Scientist: The target is the flagellar export chaperone FliS from Acidithiobacillales: MAAVMNAVQAYRQVGQQGISSDRLVLMGLEGILEYLRRADLAIREKRIAEKAEAMDKAYQLTAHLLASVDHERGGEIATNLESLYRFVLEKLALANIFDDLDALASCRPVLEDLRDGWRGLLERS

The starting nanobody, numbered sequentially along its chain, is: QLQLVESGGGLVQAGGSMRLSCAASRNIRLYSVGWHRQAPGKQRELVAKILSVVTFYADSVKGRFTISRDNTKNTVYLQMNSLKVEDTAVYYCAAYHFLSDESYWGQGTQVTVSS

Co-folded model of the target and the binder:
């Protein structure tokens, strides 16, 4: 139980004072999901500027979470997180280049799984 | 505790197909689930892995094997096509939680590919 490493240890400490690293990750995941929703709507409504902003924000947040993973401390957890974030980045790029709503939609289950898993960890603490 | 039970192994001719199942004792949505195999005298190797909707394959099985999951049945499948004699091994299902250092292994199922 206490010996089981969890994802909190797999991220580099970011942001001090006021907001903990585990809360920042959750906020990041929730933010990405919201920008995915906005990007989907902007593509469907052909709102080019809104699409560009939502896609850029989703990409930046995802890239930040990926960069924050500490592979020396995270072991298998870090490897799995990297795989999931890289998948999302690849699909975001395809969605942005081709207005590919299917590629965009493929990101959602990954991020929902991460968000829900992360909430479960935080609720147990 | 997460318990994993493999099934579907057996004897098959080269060029044939077989589907392995890994039944989990509870929900596996938040687990990375992989199939590993160990041939006689060799080290255990990862064959395929599924994380959420993302899949990964060893080079030796790409294009021939397909991993999939059905979360409503708590089951992961390995579809093996175009089987070769060198695919002969004991196949193990393993699960690793996305966000904690928990791992679980099944007892294995034998796959034998005859020429």
């Amino acid at each position: 139980m206490a010996a089981v490493m969890n994802a909190v240890q797999a991220y580099r400490q970011v942001g001090q004072q006021g907001i903990s690293s585990d809360r920042l990750v959750l906020m990041g995941l929730e933010g990405i999901l919201e920008y995915l929703r906005r990007a989907d709507l902007a593509i469907r409504e052909k709102r080019i500027a809104e699409k560009a902003e939502a896609m850029d924000k989703a990409y930046q947040l995802t890239a930040h979470l990926l960069a924050s993973v500490d592979h020396e401390r995270g072991g298998e957890i870090a490897t799995n997180l990297e795989s999931l974030y890289r998948f999302v980045l690849e699909k975001l790029a395809l969605a942005n280049i081709f207005d590919d709503l299917d590629a965009l939609a493929s990101c959602r289950p990954v991020l929902e799984d991460l968000r829900d898993g992360w909430r479960g960890l935080l609720e147990r603490s | 505790q997460l318990q994993l039970v493999e099934s579907g192994g057996g004897l098959v001719q080269a060029g044939g197909s077989m589907r392995l199942s890994c039944a989990a004792s509870r929900n596996i949505r938040l687990y990375s689930v992989g199939w590993h195999r160990q041939a006689p005298g060799k080290q255990r190797e990862l064959v395929a892995k599924i994380l959420s909707v993302v899949t990964f394959y060893a080079d030796s099985v790409k294009g021939r094997f397909t991993i999939s999951r059905d979360n409503t049945k708590n089951t992961v499948y390995l579809q093996m096509n175009s089987l070769k004699v060198e695919d002969t091994a004991v196949y193990y299902c393993a699960a690793y939680h996305f966000l904690s250092d928990e791992s679980y292994w099944g007892q294995g199922t034998q796959v034998t590919v005859s020429s």

Colleague: All structures and outcomes here come from computation, and none is measured by experiment.

Scientist: The first variant changes the binder's S to V at position 32 in CDR1 and S to G at position 100 in CDR3. What is the predicted binding consequence?

Colleague: Improvement, so it becomes the incumbent. Position 32 only grazes target N80 before and after, while position 100 leaves target N6 and brushes I77. Binder F98 gains packing against target L114 and G117, and binder Y96 hydrogen-bonds to target E76, though binder K49 and V53 each lose a contact. Glycine may let CDR3 settle better, but neither mutation can be credited alone.

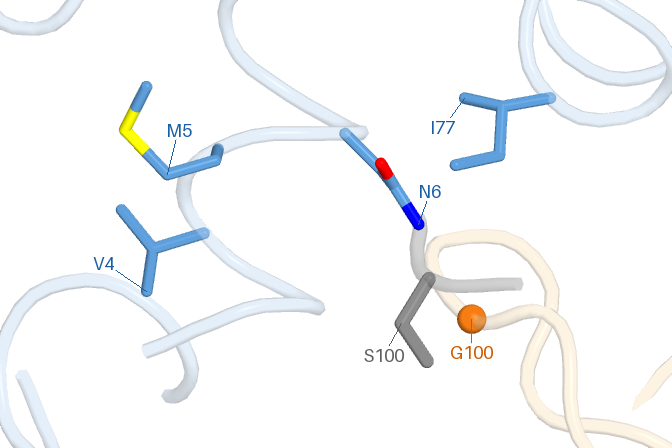
S to G at position 100, with the old side chain gray, the new residue orange, and target V4, M5, N6 and I77 blue. Each close-up shows one of several predicted models, with close polar atoms joined by dashes; the description keeps to bonds found in a majority of the models.

Scientist: Is F to N at position 56, in CDR2, expected to enhance or reduce affinity?

Colleague: It is expected to enhance it, and is carried forward. Neither the incumbent's phenylalanine nor the smaller, polar asparagine keeps in touch with the target, so contacts don't explain the gain.

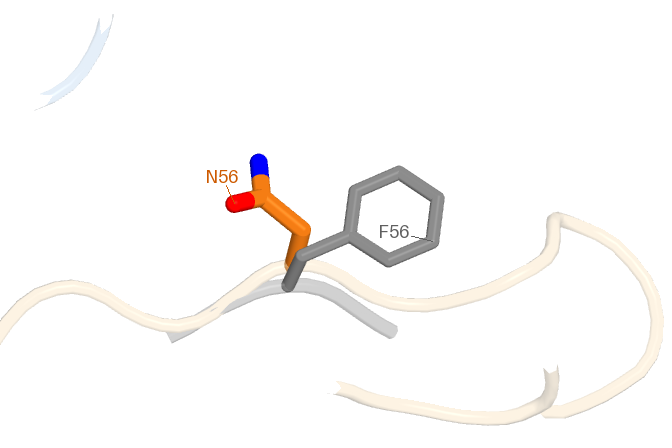
F to N at position 56, with no target residue close enough to draw.

Scientist: Better, worse or a tie for L to N at position 30, in CDR1?

Colleague: Far worse, by prediction. Leucine rests against target D113, whereas asparagine only skims D113, D116 and G117. The polar amide apparently cannot replace that packing.

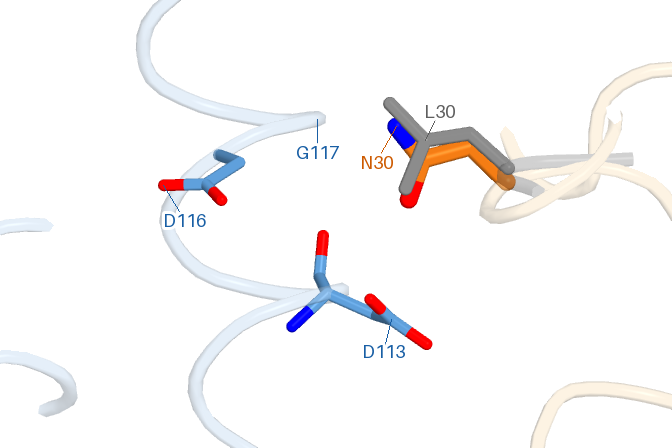
L to N at position 30, beside target D113, D116 and G117.

Scientist: Sum up the predicted effect of L to T at position 51, in CDR2.

Colleague: A large decline. Leucine lies against target N80 and L84, and with threonine the binder has no reliable placement. A hydroxyl probably suits the greasy surface of target L84 poorly.

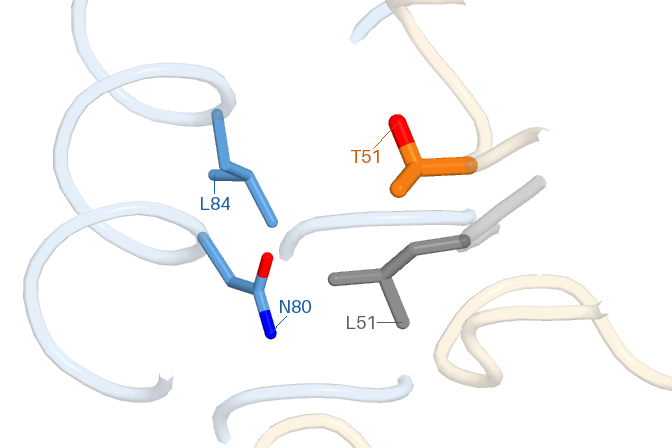
L to T at position 51, beside target N80 and L84.

Scientist: Should S to I at position 52, also in CDR2, raise or lower affinity?

Colleague: It is expected to lower it sharply. Serine sits against target D113 and hydrogen-bonds to it. Isoleucine is bulkier and has no hydroxyl to offer, which may be why the modelled complex becomes uncertain.

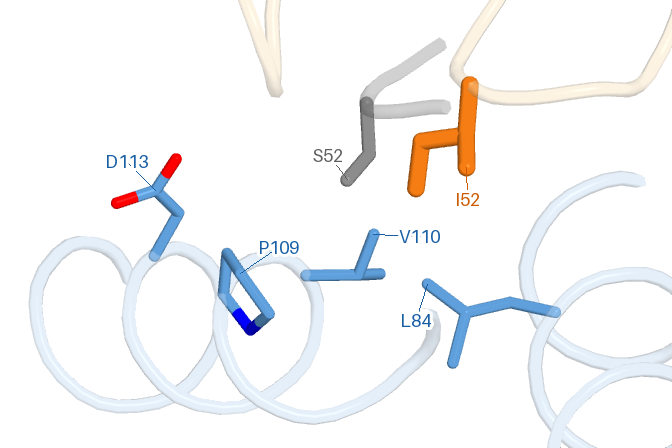
S to I at position 52, among target L84, P109, V110 and D113.

Scientist: How would you tag L to Y at position 30 together with D to S at position 101, in CDR3?

Colleague: Predicted to be much worse. Tyrosine extends the packing from target D113 to D116 and G117, but serine gives up aspartate's hydrogen bond to target N6. Binder K49 also loses a salt bridge to target E76, and binder L99 leaves target G117. Those losses may outweigh the added packing, though either mutation could be responsible.

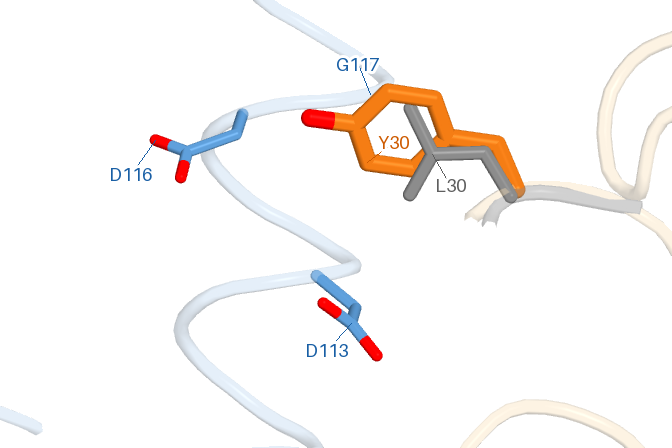
L to Y at position 30, beside target D113, D116 and G117.

Scientist: What is the binding consequence of F to I at position 98 with L to F at position 99, both in CDR3?

Colleague: A steep predicted decline. In the incumbent, F98 nestles against target L81, D113, L114 and G117, with a backbone hydrogen bond to N80. Binder L99 meets target A7, G117, W118 and L121. The variant cannot be placed with confidence although both residues remain hydrophobic, suggesting that shape matters too.

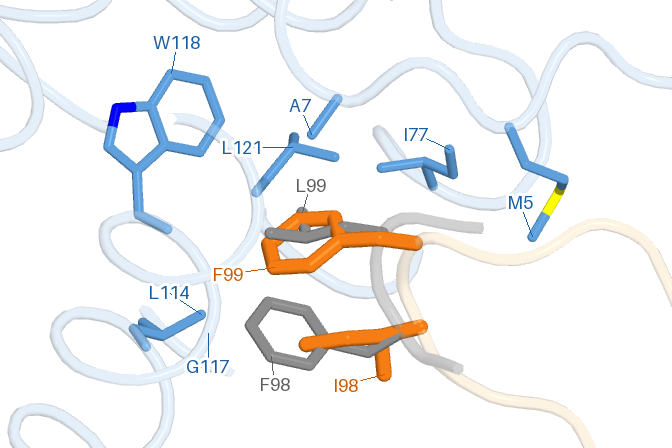
F to I at position 98 and L to F at position 99, near target A7, L114, G117, W118 and L121.

Scientist: Is V to H at position 32 likely to be enhancing or reducing?

Colleague: Expected to be strongly reducing. Histidine turns valine's faint touch on target N80 into a hydrogen bond, and CDR2 gains packing on target P109 and V110. However, binder K49 and Y96 lose their hold on target E76. The larger ring seems to disturb more than it adds.

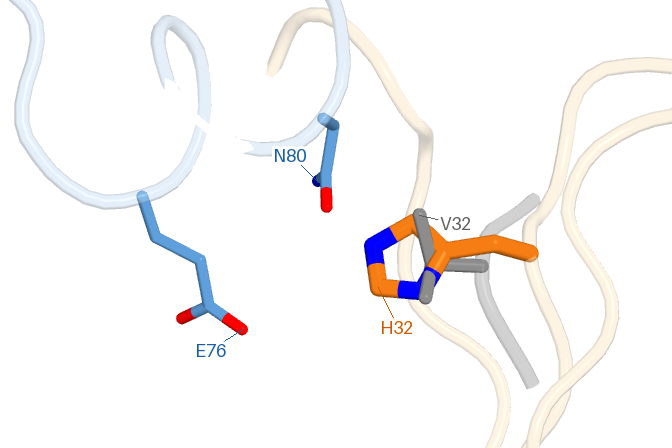
V to H at position 32, beside target E76 and N80.

Scientist: Better, worse or tied for R to N at position 29, in CDR1, plus L to Y at position 99?

Colleague: Far worse in the prediction, with no dependable binding arrangement. Neutral asparagine cannot keep arginine's salt bridges to target D113 and D116, and tyrosine brings a large, polar-tipped ring to leucine's site by target W118. Either could do the damage.

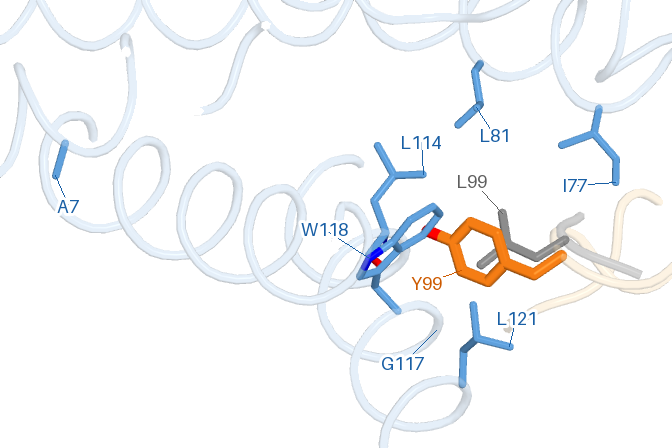
L to Y at position 99, near target A7, G117, W118 and L121.

Scientist: Briefly, what comes of L to Y at position 30 paired with F to N at position 98?

Colleague: A large computed decline. The binder's position becomes doubtful, so the new contacts are unknown. Removing the ring from target L81 and L114 is a plausible cause, but the leucine resting on target D113 is replaced as well.

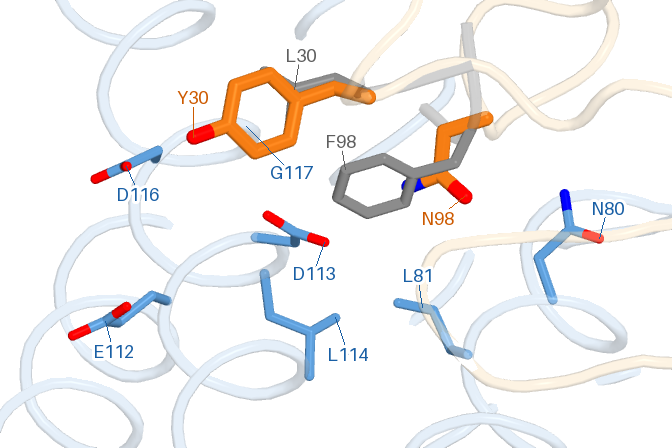
F to N at position 98 and L to Y at position 30, laid onto the incumbent's pose near target L81, D113, L114 and G117.

Scientist: Would G to F at position 100 strengthen or weaken binding?

Colleague: It is expected to weaken it greatly. Glycine only brushes target I77, while phenylalanine reaches target L121 and R124. Meanwhile binder Y96 loses target E76, and binder F98 loses its backbone bond to target N80. The new contact may pull the loop out of place.

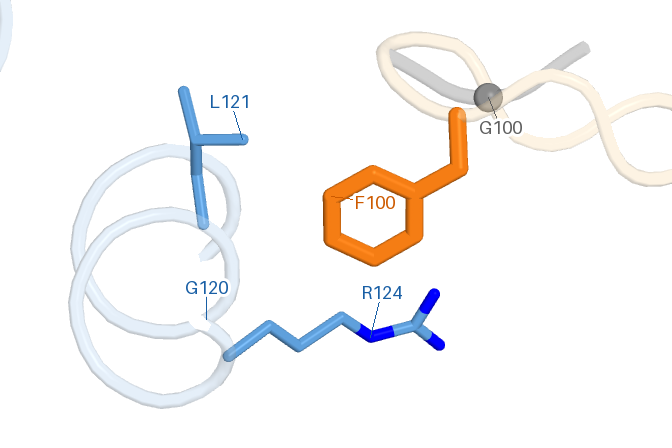
G to F at position 100, beside target G120, L121 and R124.

Scientist: Which tag fits L to W at position 99?

Colleague: Worse, by a wide predicted margin. Tryptophan keeps target G117, W118 and L121, trades A7 for I77, L81 and L114, and hydrogen-bonds to the L114 backbone. Binder K49 and S52 gain contacts too. Yet binder F98 loses its bond to target N80 and its packing on G117, so the bigger ring may crowd its neighbour.

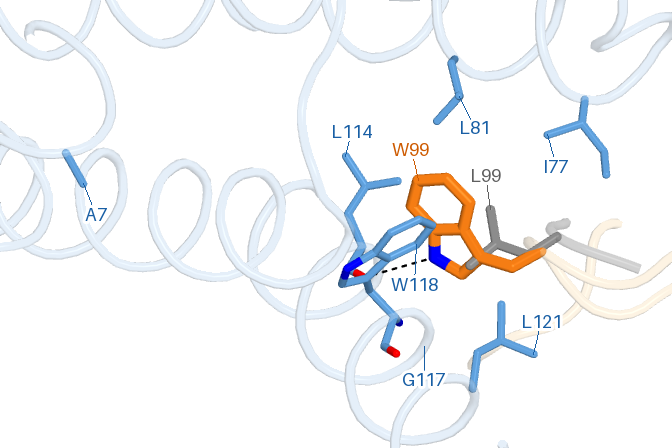
L to W at position 99, among target I77, L81, L114, G117, W118 and L121.

Scientist: What is the consequence of V to L at position 53, in CDR2, with F to R at position 98?

Colleague: A severe predicted decline, leaving no trustworthy pose. The original valine leans on target F87, and the phenylalanine on target L81 and L114. Putting a charge among those leucines is probably costly, though the larger residue at binder position 53 may contribute.

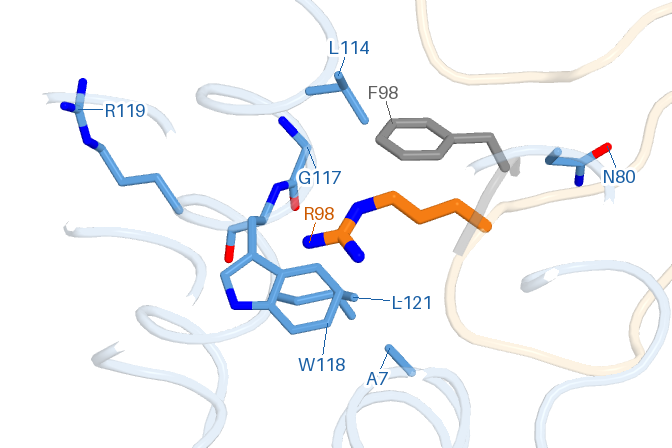
F to R at position 98, laid onto the incumbent's pose near target N80, L114, G117 and W118.

Scientist: Is L to E at position 99 expected to enhance or reduce affinity?

Colleague: Expected to reduce it heavily. The binder no longer finds a convincing fit. Leucine's site by target A7, W118 and L121 is largely nonpolar, so a carboxylate would likely shed water there with little compensation.

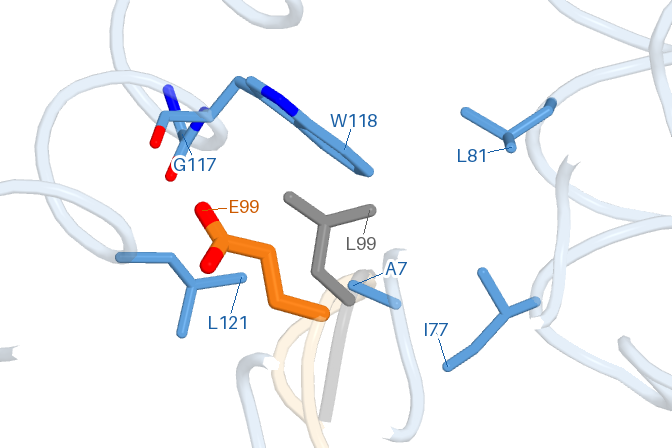
L to E at position 99, laid onto the incumbent's pose near target A7, G117, W118 and L121.

Scientist: Better, worse or a tie for S to G at position 52?

Colleague: Computed to be far worse, with the binding geometry unresolved. Glycine adds no bulk but removes the hydroxyl, which suggests that serine's contact with target D113 matters in itself. Extra loop flexibility could also hurt.

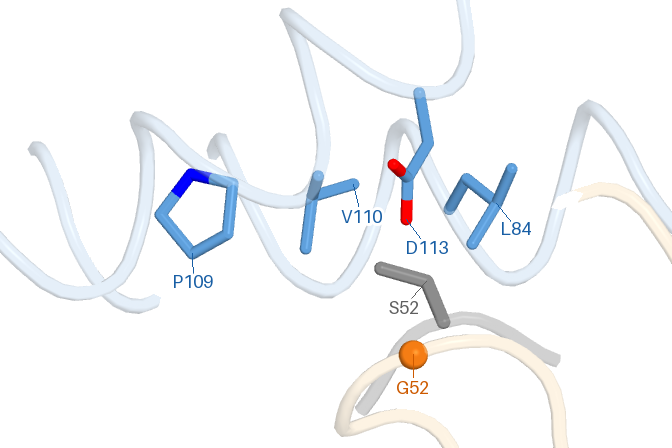
S to G at position 52, laid onto the incumbent's pose near target L84, P109, V110 and D113.

Scientist: And the short verdict on S to W at position 52?

Colleague: A large predicted decline, again without a credible pose. Tryptophan is probably too big for serine's place beside target D113, and unlikely to reproduce its hydrogen bond.

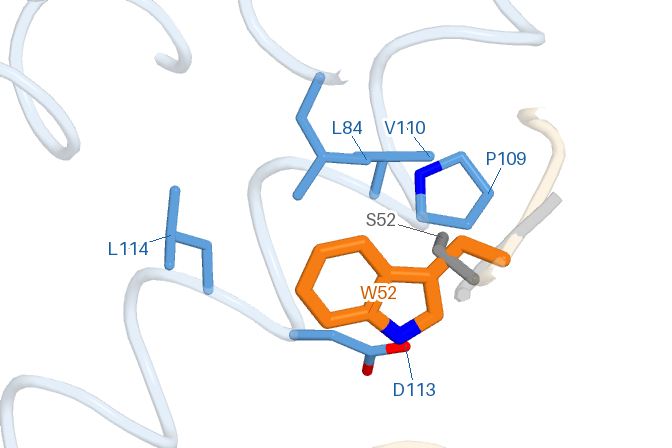
S to W at position 52, among target L84, P109, V110, D113 and L114.

Scientist: Should L to V at position 51 raise or lower affinity?

Colleague: It is expected to raise it, and this variant becomes the incumbent. Valine keeps leucine's packing on target N80 and L84. Binder K49 gains a hydrogen bond to target N80, while binder F98 loses its own, along with its contact with target L81. Valine and threonine are nearly the same shape, so their opposite outcomes suggest this position needs to be nonpolar.

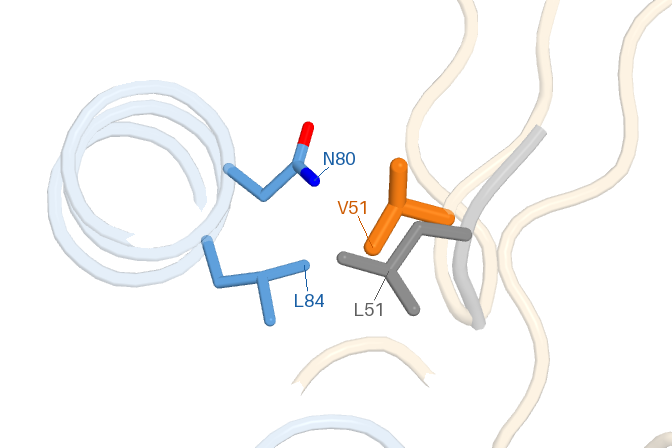
L to V at position 51, beside target N80 and L84.

Scientist: How would you tag F to Y at position 98 with D to N at position 101?

Colleague: Predicted to be worse. Tyrosine keeps the ring's contacts, adds target L81, and hydrogen-bonds to the backbone of target D113 and L114. Position 101 goes from no lasting contact to grazing target N6 and I77, and binder L30 picks up target G117. These gains don't explain the decline, and the two mutations' effects can't be separated.

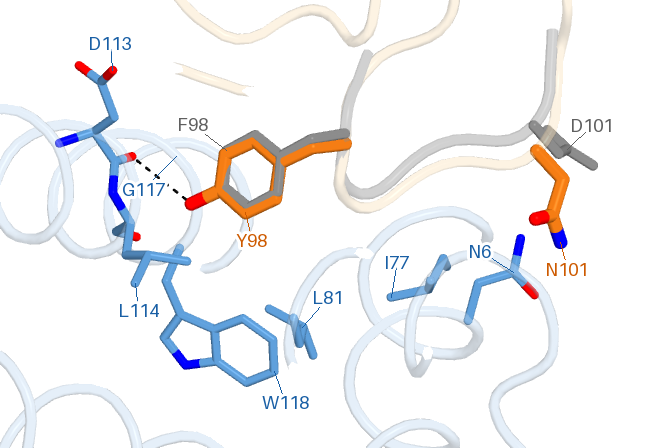
F to Y at position 98 and D to N at position 101, near target N6, I77, L81, D113 and L114.

Scientist: What is the predicted consequence of S to A at position 103, in CDR3?

Colleague: None to speak of, so the incumbent stays. Neither residue engages the target steadily, and binder F98 regains target L81 without evident benefit.

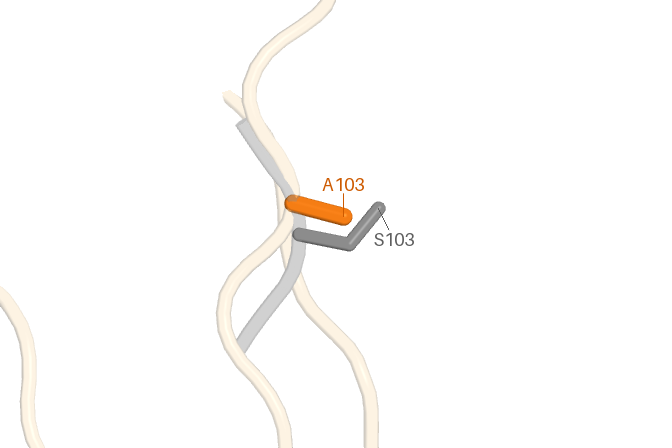
S to A at position 103, with no target residue close enough to draw.

Scientist: Which design is best overall?

Colleague: The one carrying S to V at position 32, L to V at position 51, F to N at position 56 and S to G at position 100. It is predicted to be far better than the start, with a confidently modelled interface. Its sequence is: QLQLVESGGGLVQAGGSMRLSCAASRNIRLYVVGWHRQAPGKQRELVAKIVSVVTNYADSVKGRFTISRDNTKNTVYLQMNSLKVEDTAVYYCAAYHFLGDESYWGQGTQVTVSS

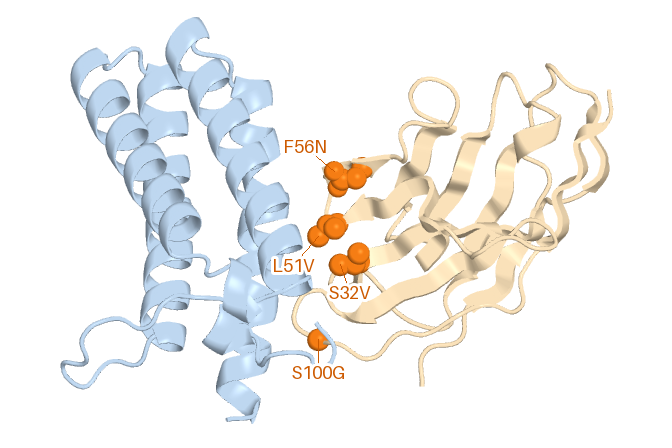
The final complex, with the target pale blue, the binder pale orange, and side chains that differ from the start as orange spheres.

Scientist: So what does this target want from a binder?

Colleague: The predictions favor closely sized hydrophobic side chains against its helices. In CDR3, that means F98 on target L114 and G117, and binder L99 on target A7, G117 and W118. In CDR2, it means valines at 51, 53 and 54 over target L84 and F87. Polar contacts surround these patches. Target D113 takes a hydrogen bond from binder S52 and packing from L30, while binder R29 forms salt bridges with target D113 and D116. Binder K49 and Y96 hydrogen-bond to target N80, and the tyrosine also holds target E76.

They also favor asparagine at binder position 56, and the pairing of V32 with G100. They disfavor replacing S52, putting polar residues at 30 or 51, adding charge or bulk at 99, and placing rings at 32 or 100. Every variant replacing F98 fares worse, though each carries a second mutation. Extra contacts are no guarantee of better predicted binding, particularly when they displace existing ones at target E76 or N80.